Changing an antibody Fv against an HxlR family regulator

The target is a DNA-binding transcriptional regulator of the HxlR family, from Actinomycetes. The site is a largely helical surface, with neighbouring loops and strands, that carries several basic side chains.

Target sequence: MLSGKWTAMLVRELLCGPLRFGELRAALGNPSAKTLTDRLRALEHDGVLTRTLYPEIPPRVEYELTERGRELWPVLTALHDWGVGHPRA

Starting antibody Fv: VH: QVQLVQSGAEVKKPGSSVKVSCKASGYNFTYYDLNWVRQAPGQGLEWMGEITPSLGRAYYNEKFKAKATITADKSTSTAYMELSSLRSEDTAVYYCARPIGEETQALAYWGQGTTVTVSS VL: DIQMTQSPSSLSASVGDRVTITCRASQDIEDQLNWYQQKPGKAPKLLIYYADNLQSGVPSRFSGSGSGTDFTFTISSLQPEDIATYFCQQEKYNPLTFGGGTKVEIK

This is the structural model for those sequences.
């Protein structure tokens, strides 16, 4: 879903590979855990990313873009480029 | 068992600095943010900031941004907080704390506290 | 910053009494409120997270309720070991903020 800056920011941060929740939160300027969790859950539901639990001790959880999620980046970039070429509007 | 063990009490003069340590054990240090909370004598609790150890990246309560520097050493599973230009109002107990899990900031695990006393 | 207002600041009650502490947030924080117990000279201990979830190992006489801006913490039957100061803490907005505390004593 292309529903605001959260989608673009999360997709951008995950382009280079999976990240853990805390790493994502730090990269985004430390939003509250609830705000980030809600956003990640929405993107997971929309098929943009996956949450993977690795059965280690203690368990490790990572977020990673799906193929569909990676395809969003050119779209988000095109929207940004269009906006820069047409200031304020 | 998750354990956070802090360095011992410090008595400091105004204008000096102090570095408090918090050694973590019983979990992977890089999986969870580590928080610092202070409590001045007879006062409530104040959140000072947190560090994401895998990135070495700290986030500060603006009130303490000029006072505190939070760092971490992954190789020793130890977080540090340095307080600079100490004044008498910096006298407090300083705690490190870790949340229950990655996706919450409910602080379930606490160090024993480090008392820093600033006196002339 | 979100201001957390606790009341009362202190109270005395008898063993077996029901004790109620309130916490009010200056803005809507949904259910993102935690409760801690702190005994003199000790670190805080998490009792309740997300308004009404009892932390593992915490006796069932402790409970919490509320959402939005108004929250309640209850000890159903006060015990001598419950003498402590209790704090609420919100986690919806940075910086994390704590209430001023409620000191609970036995008469």
């Amino acid at each position: 879903m292309l529903s605001g800056k959260w989608t673009a920011m999360l997709v951008r941060e995950l382009l280079c590979g999976p990240l853990r929740f805390g790493e994502l939160r730090a990269a985004l300027g430390n939003p509250s855990a609830k705000t980030l969790t809600d956003r990640l859950r929405a993107l997971e539901h929309d098929g943009v990313l996956t949450r993977t639990l690795y059965p280690e001790i203690p368990p490790r959880v990572e977020y990673e873009l799906t193929e569909r999620g990676r395809e969003l980046w050119p779209v988000l970039t095109a929207l940004h480029d269009w906006g820069v070429g047409h200031p304020r509007a | 068992q998750v354990q956070l063990v802090q360095s011992g009490a410090e008595v400091k003069k105004p204008g000096s600095s102090v570095k408090v340590s918090c050694k973590a054990s019983g979990y992977n240090f890089t999986y969870y943010d580590l928080n610092w909370v202070r409590q001045a004598p007879g006062q409530g609790l104040e959140w000072m900031g947190e560090i994401t150890p895998s990135l070495g990246r700290a986030y500060y309560n603006e009130k303490f941004k000029a006072k505190a520097t939070i760092t971490a050493d992954k190789s020793t599973s130890t977080a540090y907080m340095e307080l600079s230009s100490l004044r008498s109002e910096d006298t407090a107990v300083y705690y490190c704390a870790r949340p229950i899990g990655e996706e919450t900031q409910a602080l379930a695990y606490w160090g024993q506290g480090t008392t820093v006393t600033v006196s002339s | 910053d979100i201001q957390m207002t606790q009341s009362p600041s202190s109270l005395s009650a008898s063993v077996g009494d029901r004790v109620t502490i309130t916490c009010r947030a200056s803005q809507d924080i949904e259910d993102q409120l935690n409760w801690y117990q702190q005994k003199p000279g000790k670190a805080p201990k998490l009792l309740i997270y997300y308004a009404d979830n009892l932390q593992s190992g915490v006796p069932s006489r402790f409970s919490g309720s509320g959402s939005g801006t108004d929250f309640t913490f209850t000890i159903s039957s006060l015990q001598p070991e419950d003498i402590a100061t209790y704090f609420c803490q919100q986690e919806k907005y940075n910086p994390l903020t704590f209430g001023g505390g409620t000191k609970v004593e036995i008469k």

All structures and outcomes here are computed predictions that no measurement has verified. Antibody residues carry H: for the heavy chain or L: for the light chain and are numbered sequentially along each; residues without a prefix belong to the target. Each mutant is made from the parent sequence, meaning the best design so far.

1. Problem: L:Gln32 rests against Lys34, the backbone of L:Lys92 hydrogen-bonds to Ser32, and L:Tyr93 grazes Ser32. Would L:Q32E/L:K92A/L:Y93D be a stronger or a weaker candidate for binding? Solution: Neither; it is predicted to be about equivalent, and the parent sequence stays. All three contacts persist. A backbone hydrogen bond needs no particular side chain, which may explain why alanine is tolerated.

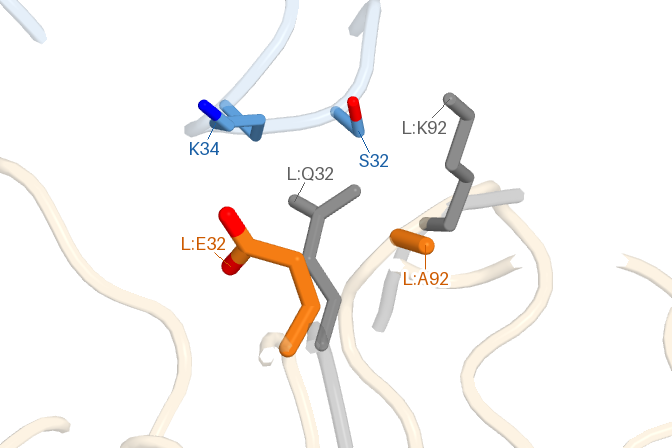
L:Q32E/L:K92A beside Ser32 and Lys34, with old side chains in gray, new ones in orange and target residues in blue. Dashes in these pictures mark polar contacts in a single prediction; the text goes by what most predictions agree on, which may be fewer bonds.

2. Problem: In CDR-H3, H:Glu103 lies against Phe21, forms a salt bridge with Arg51 and hydrogen-bonds to Tyr63. L:Glu30 brushes Lys34. Would H:E103L/L:E30Q bind more weakly than the parent sequence, or more strongly? Solution: Far more weakly, by prediction, so it is dropped. No reliable binding pose emerges. Leucine can make neither of the polar bonds of H:Glu103, a likely cause, though the light-chain change may contribute.

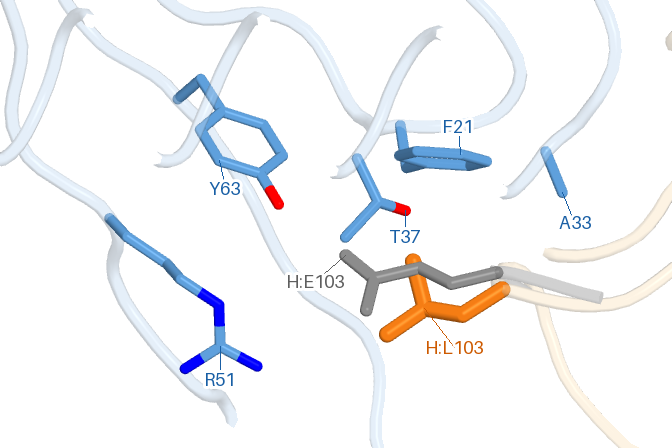
H:E103L with target residues Phe21, Arg51 and Tyr63.

3. Problem: In CDR-L1, L:Glu30 only just reaches Lys34, while L:Gln32 sits against it. Is L:E30D/L:Q32E expected to increase affinity? Solution: No; little change is expected, and the parent sequence stays. L:Asp30 has no lasting contact and L:Glu32 still meets Lys34. Elsewhere, H:Tyr31 gains a hydrogen bond to Arg60 and H:Gln105 meets Arg25, apparently without net benefit.

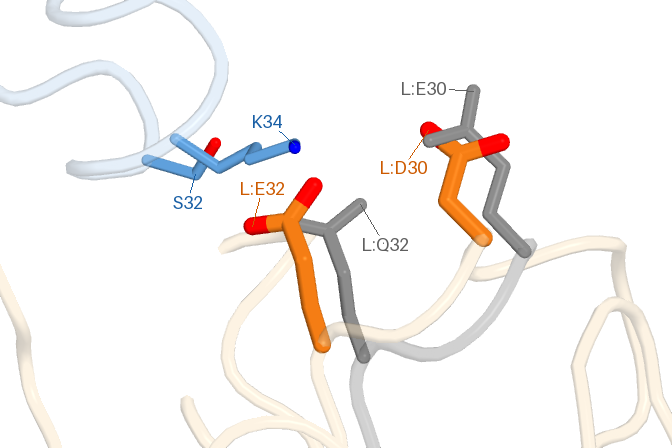
L:E30D/L:Q32E with target residues Ser32 and Lys34.

4. Problem: In CDR-H2, H:Arg57 leans on Ala26, and H:Tyr59 covers Gly29 and Asn30. What does H:R57L/H:Y59I do to affinity? Solution: It lowers predicted affinity sharply and is discarded. The antibody cannot be placed with confidence. Shorter, branched side chains may fit this helix end and loop poorly, but the two effects cannot be separated.

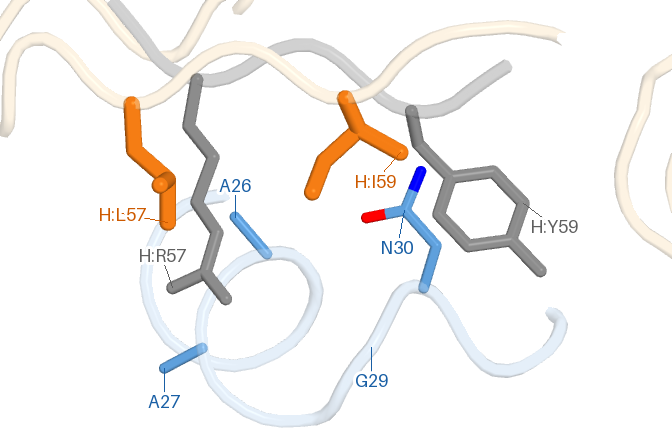
H:R57L/H:Y59I with target residues Ala26, Gly29 and Asn30.

5. Problem: H:Leu55 contacts Glu23, L:Tyr93 grazes Ser32, and L:Asn94 hydrogen-bonds to the Asn30 backbone. Would H:L55Y/L:Y93Q/L:N94D be a stronger or a weaker candidate? Solution: Much weaker, the prediction suggests, so it is not kept. The pose is too uncertain to show new contacts. Added bulk at H:55 or loss of the amide at L:94 could be responsible.

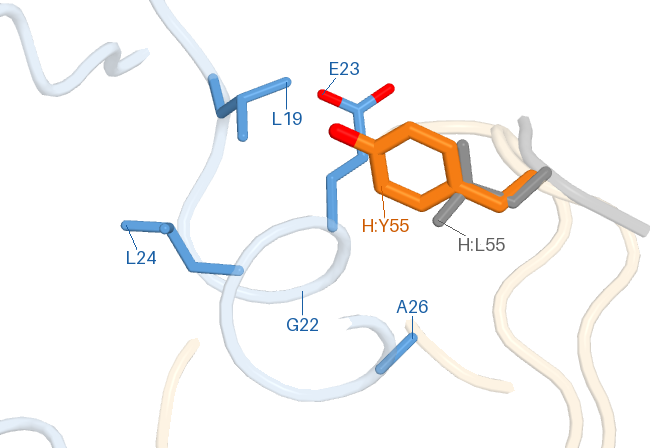
H:L55Y, laid onto the pose of the parent sequence, with target residues Gly22, Glu23 and Ala26.

6. Problem: H:Ala106 in CDR-H3 has no stable target contact, and L:Tyr93 in CDR-L3 skims Ser32. Would H:A106T/L:Y93D bind more weakly or more strongly? Solution: Far more strongly, by prediction, and it becomes the parent sequence. H:Thr106 still lacks a stable contact, and L:Asp93 only skims Ser32. Elsewhere, H:Gln105 settles against Arg25, and L:Glu30 nears the like-charged Asp38. These contacts do not explain so large a gain, and neither change is tested alone.

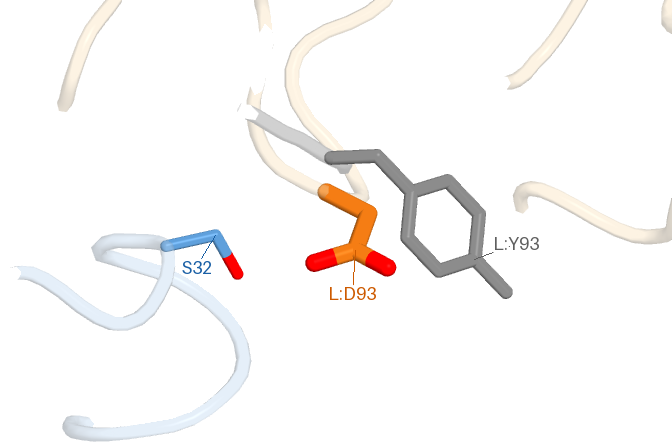
L:Y93D with target residue Ser32.

7. Problem: H:Glu50 in CDR-H2 forms a salt bridge with Arg25 and a hydrogen bond with Asn30, while L:Gln32 rests on Lys34. Is H:E50Q/L:Q32Y expected to increase affinity? Solution: No; a large decrease is expected, and the mutant is dropped. H:Gln50 hydrogen-bonds to both partners, and L:Tyr32 still meets Lys34. The lost charge pairing is the likely cost, despite new contacts from H:Glu102 to the Val61 backbone and from L:Lys92 to Lys34.

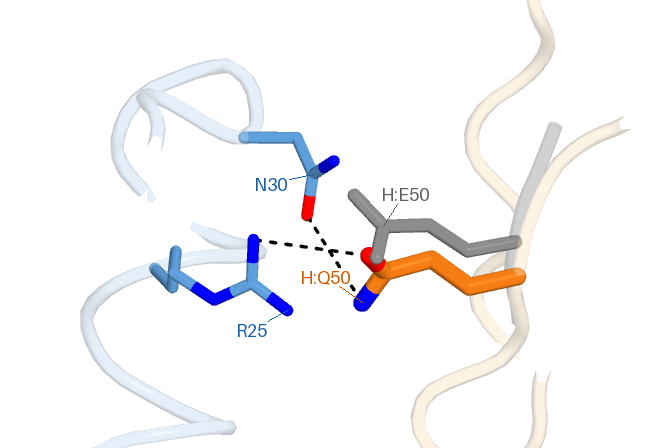
H:E50Q with target residues Arg25 and Asn30.

8. Problem: H:Arg57 lies on Ala26 and now hydrogen-bonds to its backbone. H:Glu103 engages Phe21, Arg51 and Tyr63. What does H:R57W/H:E103L do to affinity? Solution: It greatly lowers computed affinity, so the parent sequence stays. As in mutant 2, no dependable pose is found. Their shared leucine points toward a need for glutamate at H:103, although the bulky tryptophan may also hurt.

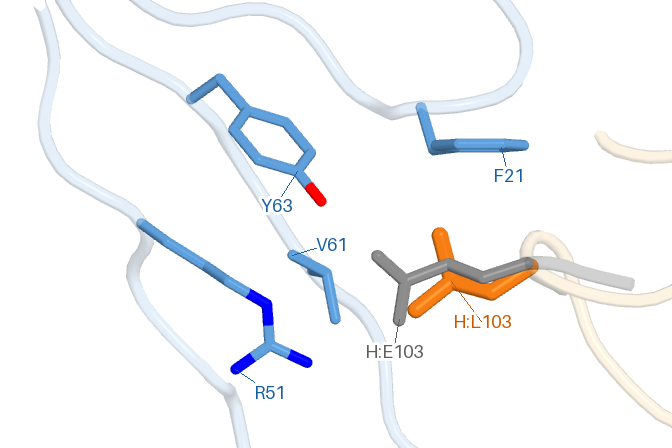
H:E103L with target residues Phe21, Arg51, Val61 and Tyr63.

9. Problem: H:Asp33 pairs with Arg25, H:Ser54 hydrogen-bonds to Glu23, and H:Glu103 meets Phe21, Arg51 and Tyr63. Would H:D33E/H:S54R/H:E103Q be a stronger or a weaker candidate? Solution: Weaker, as modelled, and it is set aside. H:Glu33 keeps the salt bridge. H:Arg54 forms one with Glu23 but approaches the positive Arg20. H:Gln103 retains only Phe21. Elsewhere, H:Tyr31 loses contact with Pro58 and L:Lys92 reaches Lys34. Repulsion at H:54 and the missing polar bonds at H:103 plausibly outweigh the gains.

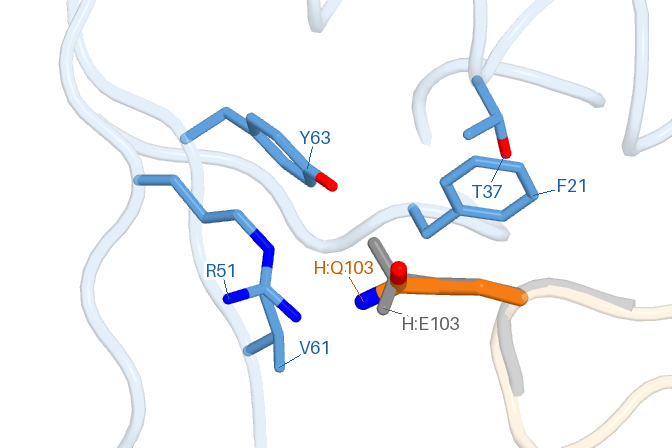
H:E103Q with target residues Phe21, Arg51 and Tyr63.

10. Problem: H:Tyr31 in CDR-H1 lies against Arg20 and Pro58, and H:Leu55 against Glu23. L:Glu30 now forms a salt bridge with Lys34, close to Asp38. Would H:Y31M/H:L55Y/L:E30K bind more weakly or more strongly? Solution: More weakly, by prediction, so it is not kept. H:Met31 holds both contacts and H:Tyr55 adds Ala26 and Ala27, but L:Lys30 has no steady partner and H:Ser54 loses its bond to Glu23. The extra packing seems not to repay the lost polar contacts.

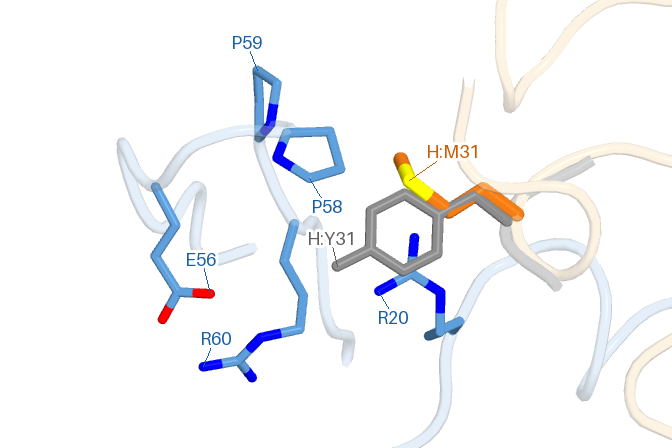
H:Y31M with target residues Arg20, Pro58 and Arg60.

11. Problem: In CDR-L3, L:Asp93 brushes Ser32 and L:Asn94 hydrogen-bonds to the Asn30 backbone. Is L:D93L/L:N94D expected to increase affinity? Solution: No; a steep decrease is expected, and the parent sequence stays. L:Leu93 grazes Ser32 and Thr35, while L:Asp94 gains a salt bridge with Arg25 and hydrogen-bonds to Asn30. These favorable-looking contacts leave the result unexplained. Both mutants carrying L:N94D fare badly, but both also lack aspartate at L:93.

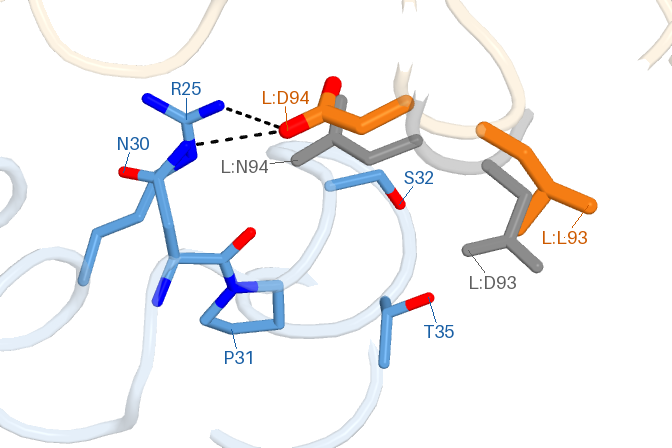
L:D93L/L:N94D with target residues Arg25, Asn30, Ser32 and Thr35.

12. Problem: H:Leu55 sits against Glu23, and L:Glu30 pairs with Lys34 near Asp38. What does H:L55N/L:E30D do to affinity? Solution: It lowers predicted affinity and is dropped. H:Asn55 scarcely reaches Glu23 and Ala26, L:Asp30 only brushes Lys34, and H:Tyr31 leaves Pro58. Asparagine probably packs less well than leucine, and aspartate may be too short to hold the salt bridge.

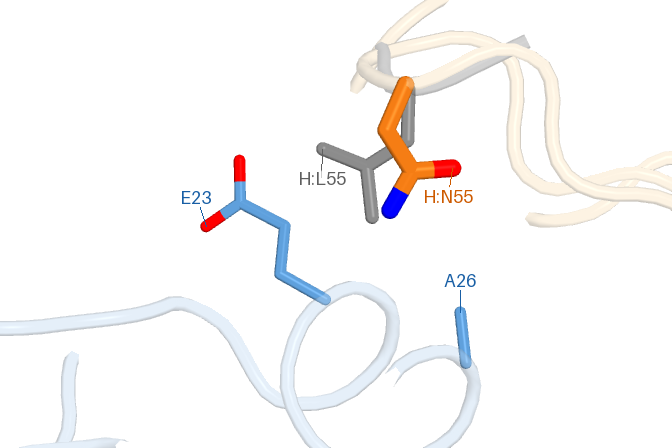
H:L55N with target residues Glu23 and Ala26.

13. Problem: H:Tyr31 contacts Arg20 and Pro58, H:Glu50 bonds to Arg25 and Asn30, and H:Glu103 engages Phe21, Arg51 and Tyr63. Would H:Y31N/H:E50Q/H:E103Y be a stronger or a weaker candidate? Solution: Far weaker, as computed, so it is discarded. No trustworthy pose remains. Removing two acids that pair with target arginines is a likely reason, consistent with earlier changes at both positions.

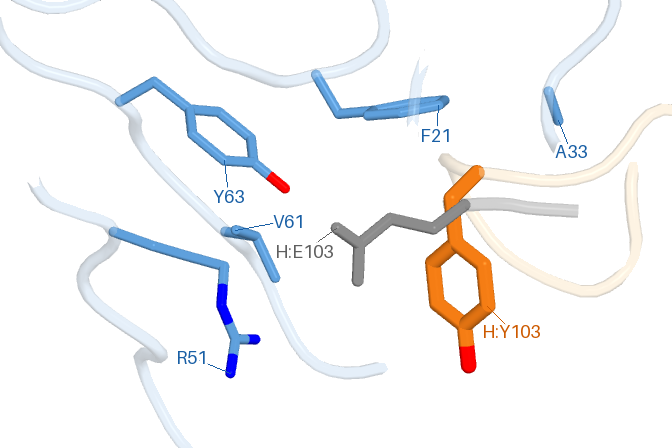
H:E103Y with target residues Phe21, Arg51 and Tyr63.

14. Problem: H:Arg57 rests on Ala26 and bonds to its backbone, while H:Glu102 in CDR-H3 forms a salt bridge with Arg20. Would H:R57I/H:E102W bind more weakly or more strongly? Solution: Much more weakly, by prediction, and the parent sequence stays. H:Ile57 touches Ala26 without the hydrogen bond, and H:Trp102 lies against Arg51 and Val61. Nonpolar contact appears a poor substitute for the two polar bonds, though either change could dominate.

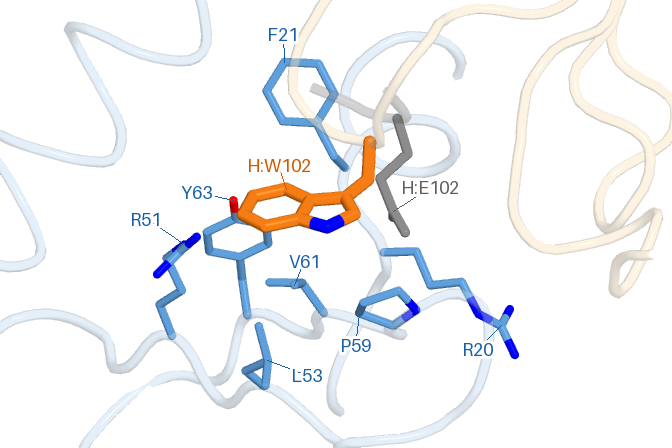
H:E102W with target residues Arg20, Arg51 and Val61.

15. Problem: H:Tyr31 lies against Arg20 and Pro58, H:Ile100 has no lasting target contact, and L:Glu91 skims Ser32 and Lys34. Is H:Y31P/H:I100L/L:E91M expected to increase affinity? Solution: Yes, an increase is expected, and this becomes the parent sequence. H:Pro31 touches only Arg20, H:Leu100 still lacks a steady partner, L:Met91 keeps the same faint contacts, and H:Ser54 loses its bond to Glu23. The contacts do not account for the gain; altered loop shape or stiffness is one possibility.

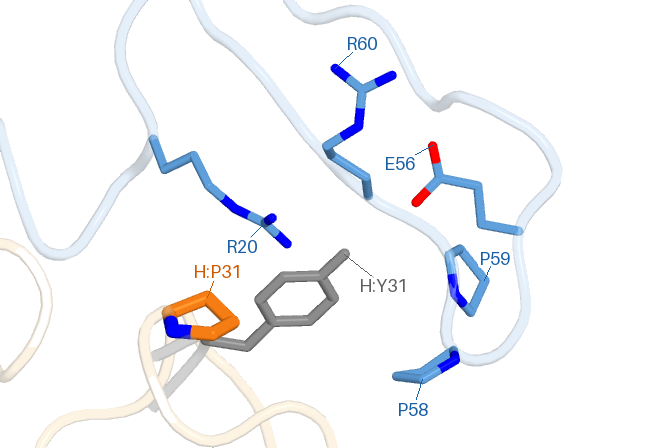
H:Y31P with target residues Arg20, Pro58 and Arg60.

The best design overall is mutant 15, which carries H:Y31P/H:I100L/H:A106T/L:E91M/L:Y93D. It has a confidently modelled interface and is predicted to bind far better than the starting antibody.

Final sequence: VH: QVQLVQSGAEVKKPGSSVKVSCKASGYNFTPYDLNWVRQAPGQGLEWMGEITPSLGRAYYNEKFKAKATITADKSTSTAYMELSSLRSEDTAVYYCARPLGEETQTLAYWGQGTTVTVSS VL: DIQMTQSPSSLSASVGDRVTITCRASQDIEDQLNWYQQKPGKAPKLLIYYADNLQSGVPSRFSGSGSGTDFTFTISSLQPEDIATYFCQQMKDNPLTFGGGTKVEIK

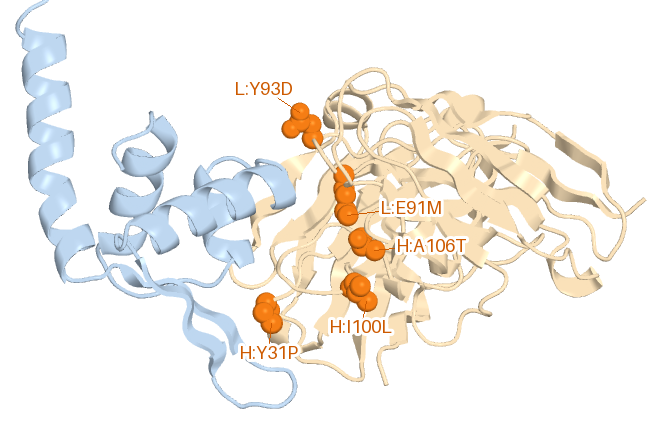
The whole final complex, with the target in pale blue, the antibody in pale orange and side chains that differ from the start as orange spheres.

Against this target, the predictions favor acidic side chains facing its basic ones: H:Asp33 and H:Glu50 at Arg25, H:Glu102 at Arg20, H:Glu103 at Arg51 and Tyr63, and L:Glu30 at Lys34. Around these, they favor keeping the packing of H:Leu55 on Glu23, H:Arg57 on Ala26 and H:Tyr59 on Gly29 and Asn30, along with the amides of H:Gln105 and L:Asn94, which bond to the target backbone. H:31 need not be aromatic to meet Arg20.

The predicted gains come from grouped changes at the edge of the interface or away from it, so those groups are best kept together. The predictions argue against replacing the heavy-chain glutamates with neutral residues, making H:57 hydrophobic, or assuming that an added salt bridge or a larger side chain will help.